# Minibinder mutations against a putative bacterial zinc protease domain

Target sequence: MKKQELLVIGWREWLDLPELQIKQMKAKIDTGARSSALHAFHIEQFQDEGKPMISFSVHPYQRDTHHTVIAQAQVLEWRLVRNSGGVAQLRPVIQTRVKLGEKQWPIELTLTNRDVMGFRMLLGREAVRQRFLVDPGHSFVLSHPRA

Starting binder: GELSPEEEYEARRRMQRWLTRTIDRANELLEEIAASGRAGDLEEEARLFRTIMRILEALYLAARRFKDYKSERAVASLRASLVEEQAERERARQ

Backbone model:
């Protein structure tokens, strides 16, 4: 007998990436994709005390190219990921914390220089499994817009 | 001889910028290969395939030299996937 209480989220939600200083970014919940993805540009690698690091820029809000967040994170790896057209690509992967509603947890996040169908971020299957049930018929079920 | 700490730092930075730009070029070529295949342009597809294979070899050797084993594995996996796809296309044409 298996009983597990999981919160419900919509097919899109507002979320924060606190370690990257990004708040109230709209993300698509994409259970068809294993990995999460963030639209980023000006991607540059560097080392900090022997640790591989990556610097990148994000426009976290739709239709706003004036608000730019510059972030840095340790590179976990370069990973082979297929885009929506089925084409394999090598993308850098970082680990960062995500906050959605009251929940905050670490996720692996690929950085891509291509827009993801009108969203700056996709929250993938690995980030949501065993934490949420997804309601494809509703938006912003657990999250609230920035006040 | 040996590089100073400052020279080592700058050489590492140049290598990392080269790797990043080179991975970006590889990803662009993968898109072009897919597009050429959809268009039925076999000559262009073959040319792009030879180009991507040279680039992946350079990436593989660089990752190996700098002991970046995760990148080395990812590049090797991509190379193996492309070789398999090409072999399947050759069989299908016969």
């Amino acid at each position: 007998m298996k009983k597990q209480e999981l919160l419900v989220i919509g097919w899109r939600e507002w979320l924060d990436l606190p370690e990257l200083q990004i708040k109230q970014m709209k993300a698509k919940i994409d259970t068809g994709a294993r990995s999460s993805a963030l639209h980023a540009f000006h991607i540059e690698q560097f080392q900090d005390e022997g640790k591989p690091m990556i610097s990148f820029s994000v426009h976290p809000y739709q239709r706003d190219t004036h608000h730019t967040v510059i972030a840095q994170a340790q590179v976990l790896e370069w990973r082979l990921v297929r885009n929506s057209g089925g084409v394999a690509q090598l993308r850098p992967v970082i680990q960062t914390r995500v906050k959605l509603g009251e929940k905050q947890w670490p996720i692996e996040l690929t950085l891509t220089n291509r827009d993801v169908m009108g969203f700056r971020m996709l929250l993938g299957r690995e980030a949501v499994r065993q934490r949420f049930l997804v309601d494809p018929g509703h938006s912003f079920v657990l999250s609230h817009p920035r006040a | 001889g040996e590089l100073s700490p400052e020279e080592e730092y700058e050489a590492r930075r140049r290598m990392q910028r080269w790797l990043t730009r080179t991975i970006d070029r590889a990803n662009e070529l993968l898109e072009e290969i897919a597009a050429s295949g959809r268009a039925g342009d076999l000559e262009e597809e073959a040319r792009l395939f030879r180009t991507i294979m040279r680039i992946l070899e350079a990436l593989y050797l660089a990752a190996r030299r700098f002991k970046d084993y995760k990148s080395e594995r990812a590049v090797a996996s991509l190379r193996a996937s492309l070789v398999e796809e090409q072999a399947e296309r050759e069989r299908a044409r016969q």

The target is a putative ATP-dependent zinc protease domain-containing protein from bacteria, and the site lies mostly on its strands. Helix 1 of the 94-residue binder runs from target Gln45, Phe46 and Gln47 across Trp78 and Leu90 to Asn83, Val87 and Gln89. Helix 3 meets target Glu77, Leu80 and Leu90.

All structures and outcomes here are computed, and none has been confirmed by experiment. Each trial mutates the parent, meaning the best design so far, and is compared with it.

## 1. R12H, N27L and L78Y

What do R12H and N27L in helix 1 do together with L78Y in helix 3?

They are expected to reduce affinity. In the parent, binder Arg12 rests against target Gln47, binder Asn27 hydrogen-bonds to the backbone of target Leu90, and binder Leu78 lies against target Leu80 and Leu90. The variant cannot be placed reliably, so its contacts and each mutation's share are unknown.

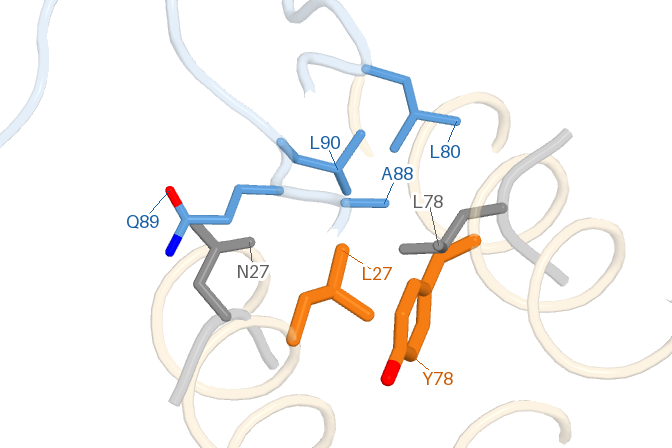
L78Y and N27L are overlaid on the parent's pose, with old side chains gray, new ones orange and target Leu80, Ala88, Gln89 and Leu90 blue. In every panel, a dashed line is a polar contact in that particular model; some don't hold up in repeat predictions, and the text doesn't count them.

## 2. L78M

How does L78M fare on its own?

Predicted binding is weaker. The parent's Leu78 nestles against target Leu80 and Leu90, whereas the methionine variant has no dependable bound arrangement. Both methionine and leucine are hydrophobic, so this patch may prefer leucine's branched shape.

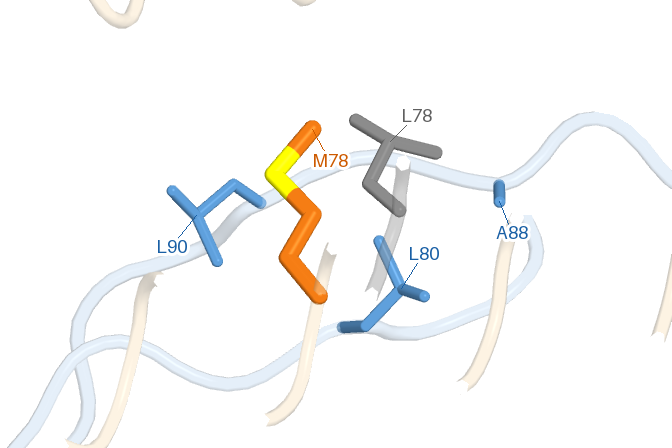
L78M is shown with target Leu80, Ala88 and Leu90.

## 3. N27M

What follows from N27M in helix 1?

Predicted affinity decreases. Binder Asn27 touches target Gln89 and hydrogen-bonds to the target backbone at Leu90. Methionine has no amide to make that bond, a plausible cause, although the variant's position on the target is uncertain.

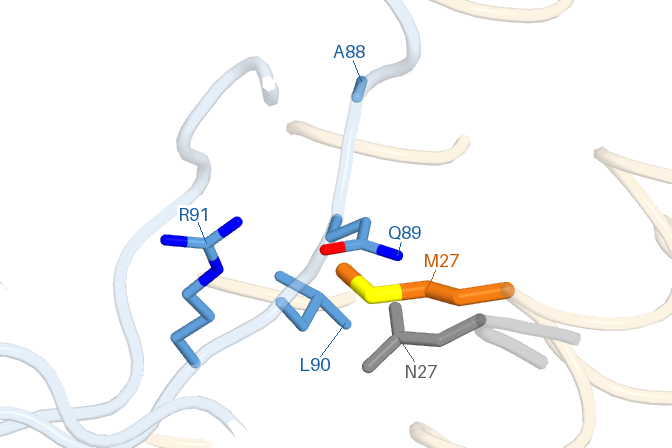
N27M is overlaid on the parent's pose beside target Ala88, Gln89, Leu90 and Arg91.

## 4. Q16F

What does an aromatic ring in helix 1, through Q16F, do?

Predicted affinity is about the same, and the parent stays. Binder Gln16 contacts target Gln45, Phe46 and Gln47, while phenylalanine keeps only Phe46 and Gln47. Elsewhere, binder Glu31 trades a hydrogen bond to target Asn83 for a salt bridge with target Arg114. The gains and losses may cancel.

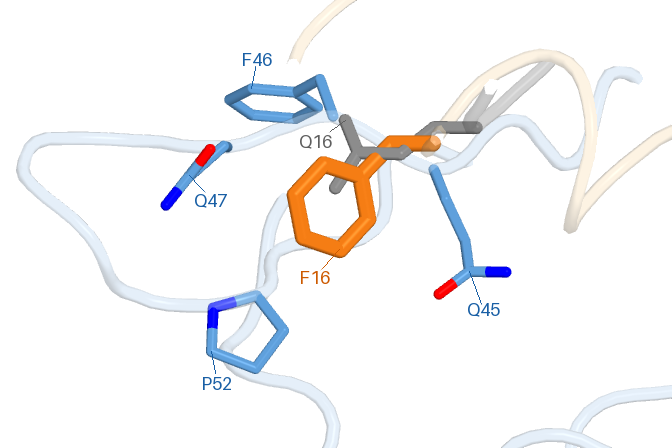
Q16F appears with target Gln45, Phe46, Gln47 and Pro52.

## 5. N27H

How does the polar replacement N27H compare with the parent?

The modelled interaction gets weaker. No trustworthy pose shows whether histidine keeps the bond from binder Asn27 to the backbone of target Leu90. Histidine can form hydrogen bonds, so asparagine's size and geometry probably matter as well as its polarity.

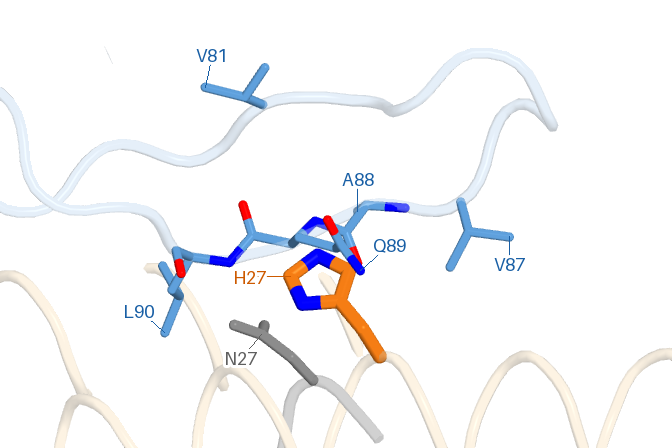
N27H is overlaid on the parent's pose near target Val87, Ala88, Gln89 and Leu90.

## 6. I23Y

What is the effect of I23Y, midway along helix 1?

The variant is expected to be a weaker binder. The parent's Ile23 sits against the hydrophobic side chains of target Trp78 and Leu90. Tyrosine may be too bulky or too polar at its tip for that space, but its placement is too uncertain to tell.

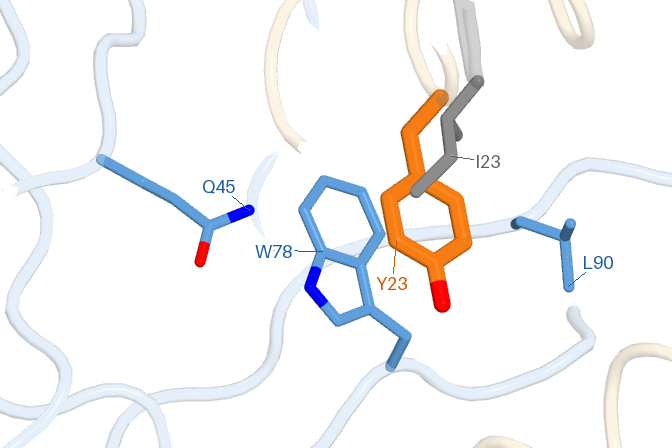
I23Y is drawn with target Gln45, Trp78 and Leu90.

## 7. D24F

What happens when D24F exchanges a charge in helix 1 for a ring?

Predicted affinity increases greatly, and this variant becomes the parent. Binder Asp24 has no consistent partner, whereas Phe24 lies against target Ile43, Trp78, Pro92, Thr112 and Asn113. Binder Thr20 also gains contact with target Ile43, and binder Ala74 with target Trp78. The ring probably buries a largely nonpolar patch that a carboxylate suits poorly.

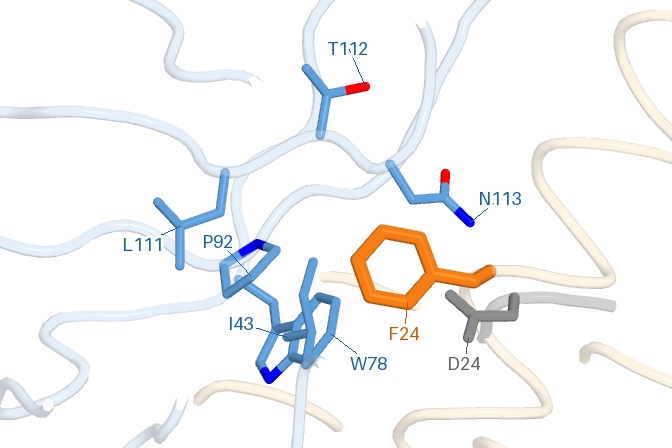
D24F is shown among target Ile43, Trp78, Pro92, Leu111, Thr112 and Asn113.

## 8. T20M

How does the design respond to T20M, one helical turn away?

Predicted binding is much weaker. Binder Thr20 contacts target Ile43 and Trp78 and hydrogen-bonds to Gln45; methionine lies along target Ile43, Glu44 and Gln45 without that bond. Binder Phe24 loses target Trp78 and Pro92, and binder Glu85 loses its salt bridge with target Arg82. The longer side chain may push the binder out of its seat.

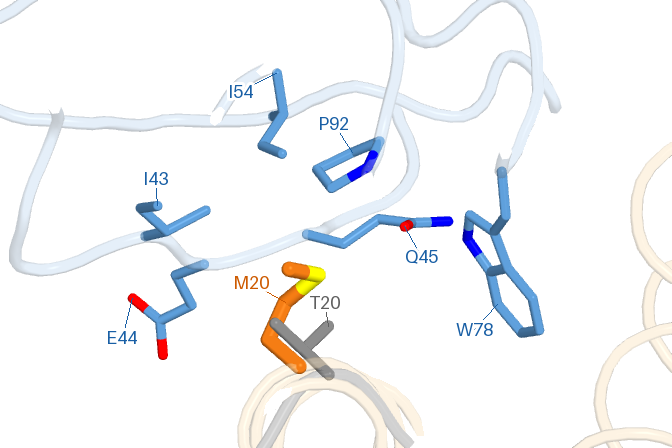
T20M appears with target Ile43, Glu44, Gln45, Trp78 and Pro92.

## 9. Q16Y

Where does Q16Y leave the design?

It is expected to enhance affinity and is carried forward. In this parent, Gln16 touches target Phe46 and Gln47. Tyrosine rests on target Gln45 and Gln47 and hydrogen-bonds to the latter, although binder Thr20 loses its bond to target Gln45. A ring with a hydroxyl may suit this partly polar surface, but Q16F has a different parent, so the comparison does not isolate the hydroxyl.

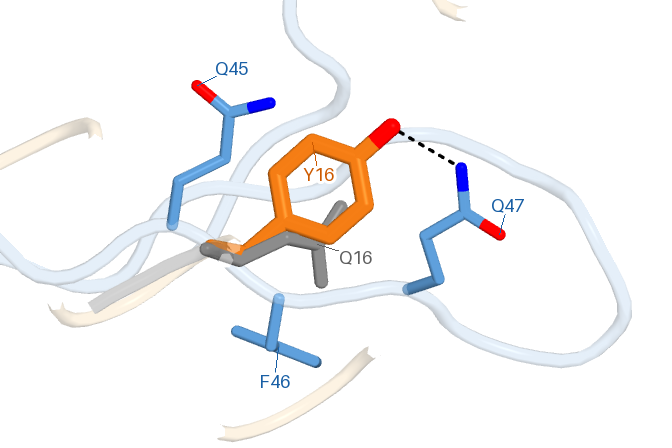
Q16Y is drawn beside target Gln45, Phe46 and Gln47.

## 10. E28D, S77L and E85D

What comes of combining E28D in helix 1 with S77L and E85D in helix 3?

The modelled interaction is essentially unchanged, so none is kept. Binder Glu28 only grazes target Asn113 and Arg114, while Asp28 forms a salt bridge with that arginine. Binder position 77 hardly reaches target Leu80 as either serine or leucine, and binder Asp85 preserves the salt bridge with target Arg82. The added charge pair brings no evident net benefit.

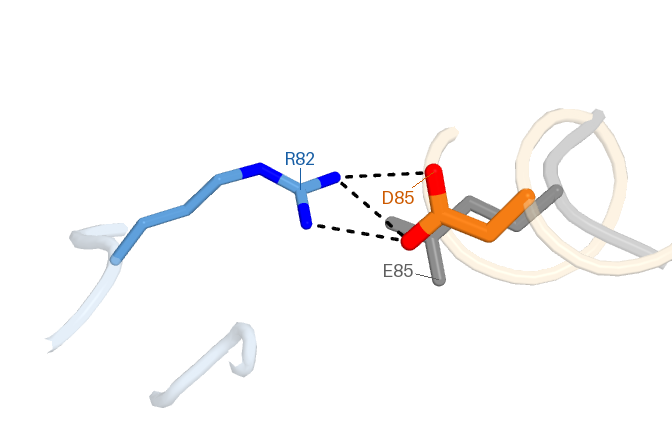
E85D is shown with target Arg82.

## 11. L19M, I23L and E85Q

How do L19M, I23L and E85Q act together?

Predicted affinity decreases sharply. Binder Met19 reaches target Trp78, where Leu19 has no steady contact, and binder Leu23 adds target Pro92 to isoleucine's partners, Trp78 and Leu90. However, binder Gln85 only brushes target Arg82, giving up glutamate's salt bridge. Among other shifts, binder Thr20 loses target Trp78 and binder Glu31 loses target Val87. The missing charge may outweigh the added packing, but no mutation is isolated.

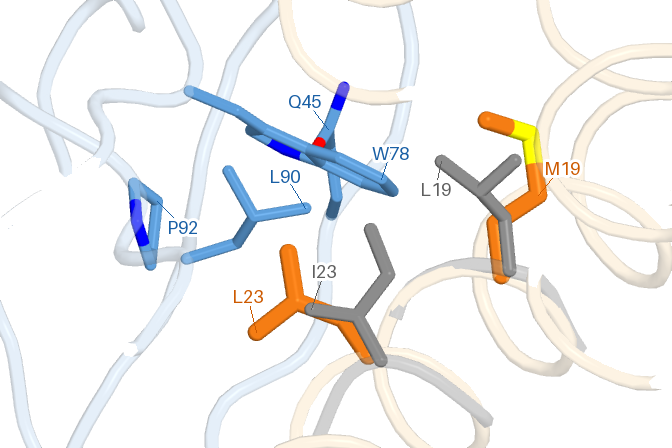
I23L and L19M appear with target Gln45, Trp78, Leu90 and Pro92.

## 12. T20H, F24T and E31N

What results from T20H, F24T and E31N, all in helix 1?

The variant is expected to be a far weaker binder. The parent's Thr20 and Phe24 cover target Ile43 and Trp78, and its Glu31 hydrogen-bonds to target Asn83 and Gln89. No reliable complex emerges after the mutations. Removing the ring is a likely contributor, given trial 7, though the other changes may matter too.

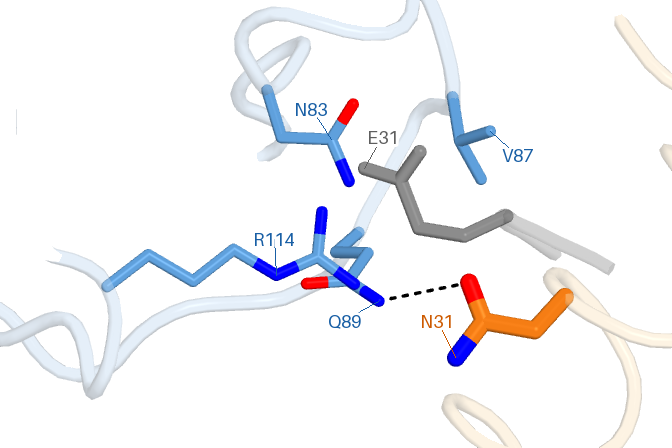
E31N is drawn with target Asn83, Val87, Gln89 and Arg114.

## 13. F24A, K70M and E85Q

How does a variant carrying F24A, K70M and E85Q compare?

The modelled interaction gets much weaker. In the parent, Phe24 covers the patch around target Trp78, Lys70 hydrogen-bonds to the backbone of target Leu76, and Glu85 pairs with target Arg82. The mutations remove the ring and charged groups involved, but the variant's pose is unresolved and the loss cannot be divided among them.

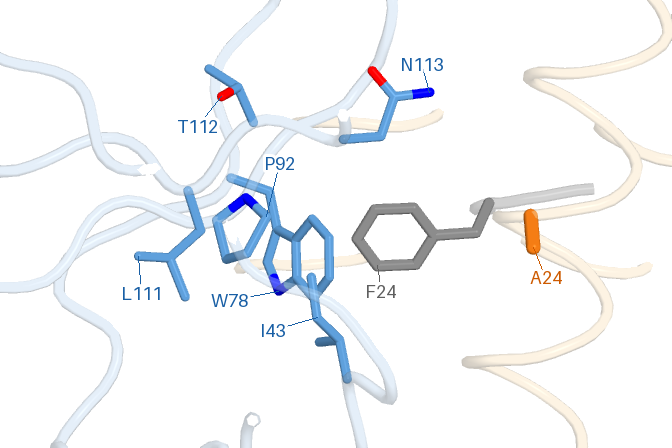
F24A is shown among target Ile43, Trp78, Pro92, Leu111, Thr112 and Asn113.

## 14. R13G, T20G and E28D

What do R13G, T20G and E28D in helix 1 do as a set?

Predicted binding is stronger, and all three are carried forward. Binder Arg13 has no stable contact, and Gly13 just skims target Gln47. Binder Gly20 gives up threonine's packing against target Ile43 and Trp78, only grazing Gln45 and Trp78. Binder Asp28 again turns a marginal contact into a salt bridge with target Arg114.

Binder Tyr9 and Tyr16 gain backbone hydrogen bonds with target Gln47 and Gln45, respectively, while the Tyr16 bond to target Gln47 disappears. Glycine usually destabilizes helices, but here its small size may allow a closer approach. No single mutation can take the credit.

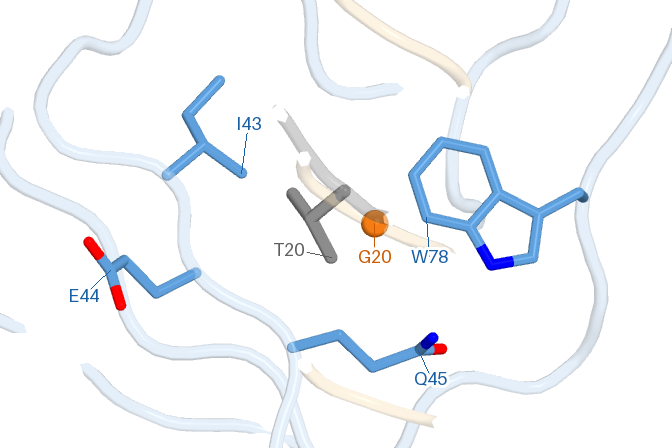
T20G appears beside target Ile43, Glu44, Gln45 and Trp78.

## 15. G13H, E31W and S71N

What happens with G13H and E31W in helix 1 plus S71N in helix 3?

They are expected to reduce affinity greatly. Binder His13 reaches target Phe46, and binder Asn71 touches target Trp78 and hydrogen-bonds to its backbone, both replacing faint contacts. Binder Trp31 lies against target Asn83, Gln89 and Arg114 but lacks glutamate's bond to Asn83 and contact with Val87.

Binder Arg17, Leu19 and Lys70 also lose their interactions with target Phe46, Trp78 and Leu76, respectively. Together, the larger side chains may disturb the fit.

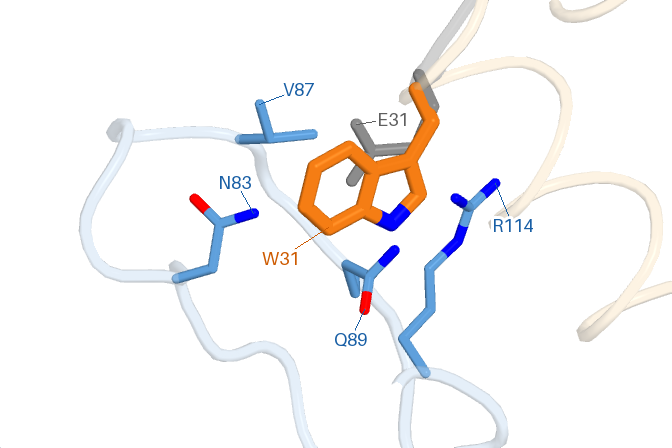
E31W is drawn with target Asn83, Val87, Gln89 and Arg114.

## 16. N27W

What effect does N27W have on this parent?

Predicted affinity decreases steeply, and the parent stays. Binder Asn27 still contacts target Gln89 and bonds to the backbone of target Leu90, while the tryptophan variant cannot be positioned with confidence. As with leucine, methionine and histidine, the result suggests that this spot needs a compact amide.

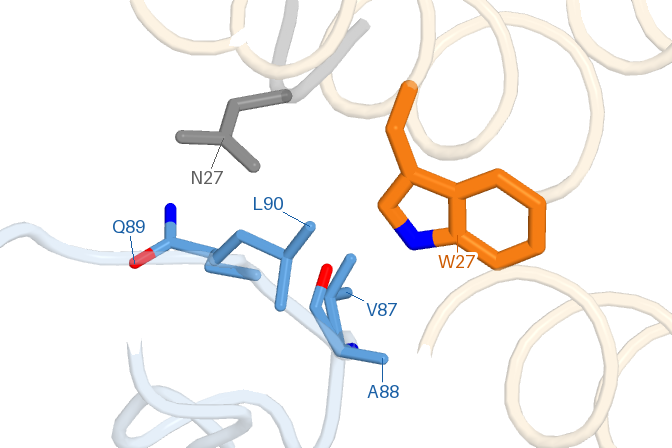
N27W is overlaid on the parent's pose beside target Val87, Ala88, Gln89 and Leu90.

## What the target wants from a binder

The best design overall comes from trial 14: GELSPEEEYEARGRMYRWLGRTIFRANDLLEEIAASGRAGDLEEEARLFRTIMRILEALYLAARRFKDYKSERAVASLRASLVEEQAERERARQ

It carries R13G, Q16Y, T20G, D24F and E28D. Its predicted binding is far stronger than that of the starting design, and its interface is modelled with confidence.

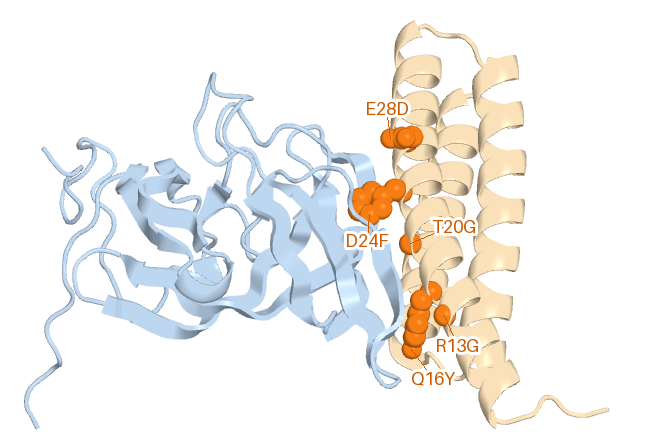
The final complex shows the target in pale blue and the binder in pale orange, with side chains that differ from the start as orange spheres.

The predictions favor a hydrophobic center. Binder Phe24, the largest single gain, covers target Ile43, Trp78 and Pro92. Beside it, branched aliphatic side chains fit well: binder Ile23 against target Trp78 and Leu90, and binder Leu78 against target Leu80 and Leu90. Tyrosine at binder position 16 suits the target strand from Gln45 to Gln47.

Around that center, they favor specific polar contacts, most clearly binder Asn27 with the backbone of target Leu90. The best design also pairs binder Asp28, Glu31, Lys70 and Glu85 with target Arg114, Asn83, the Leu76 backbone and Arg82, respectively. Support for those residues, and for the glycines at binder positions 13 and 20, comes only from combined mutations.

On the binder, the predictions argue against replacing Asn27, removing the ring at 24, placing tyrosine at 23 or methionine at 78, and putting a long side chain at 20. They also discourage adding contacts at the expense of those already in place.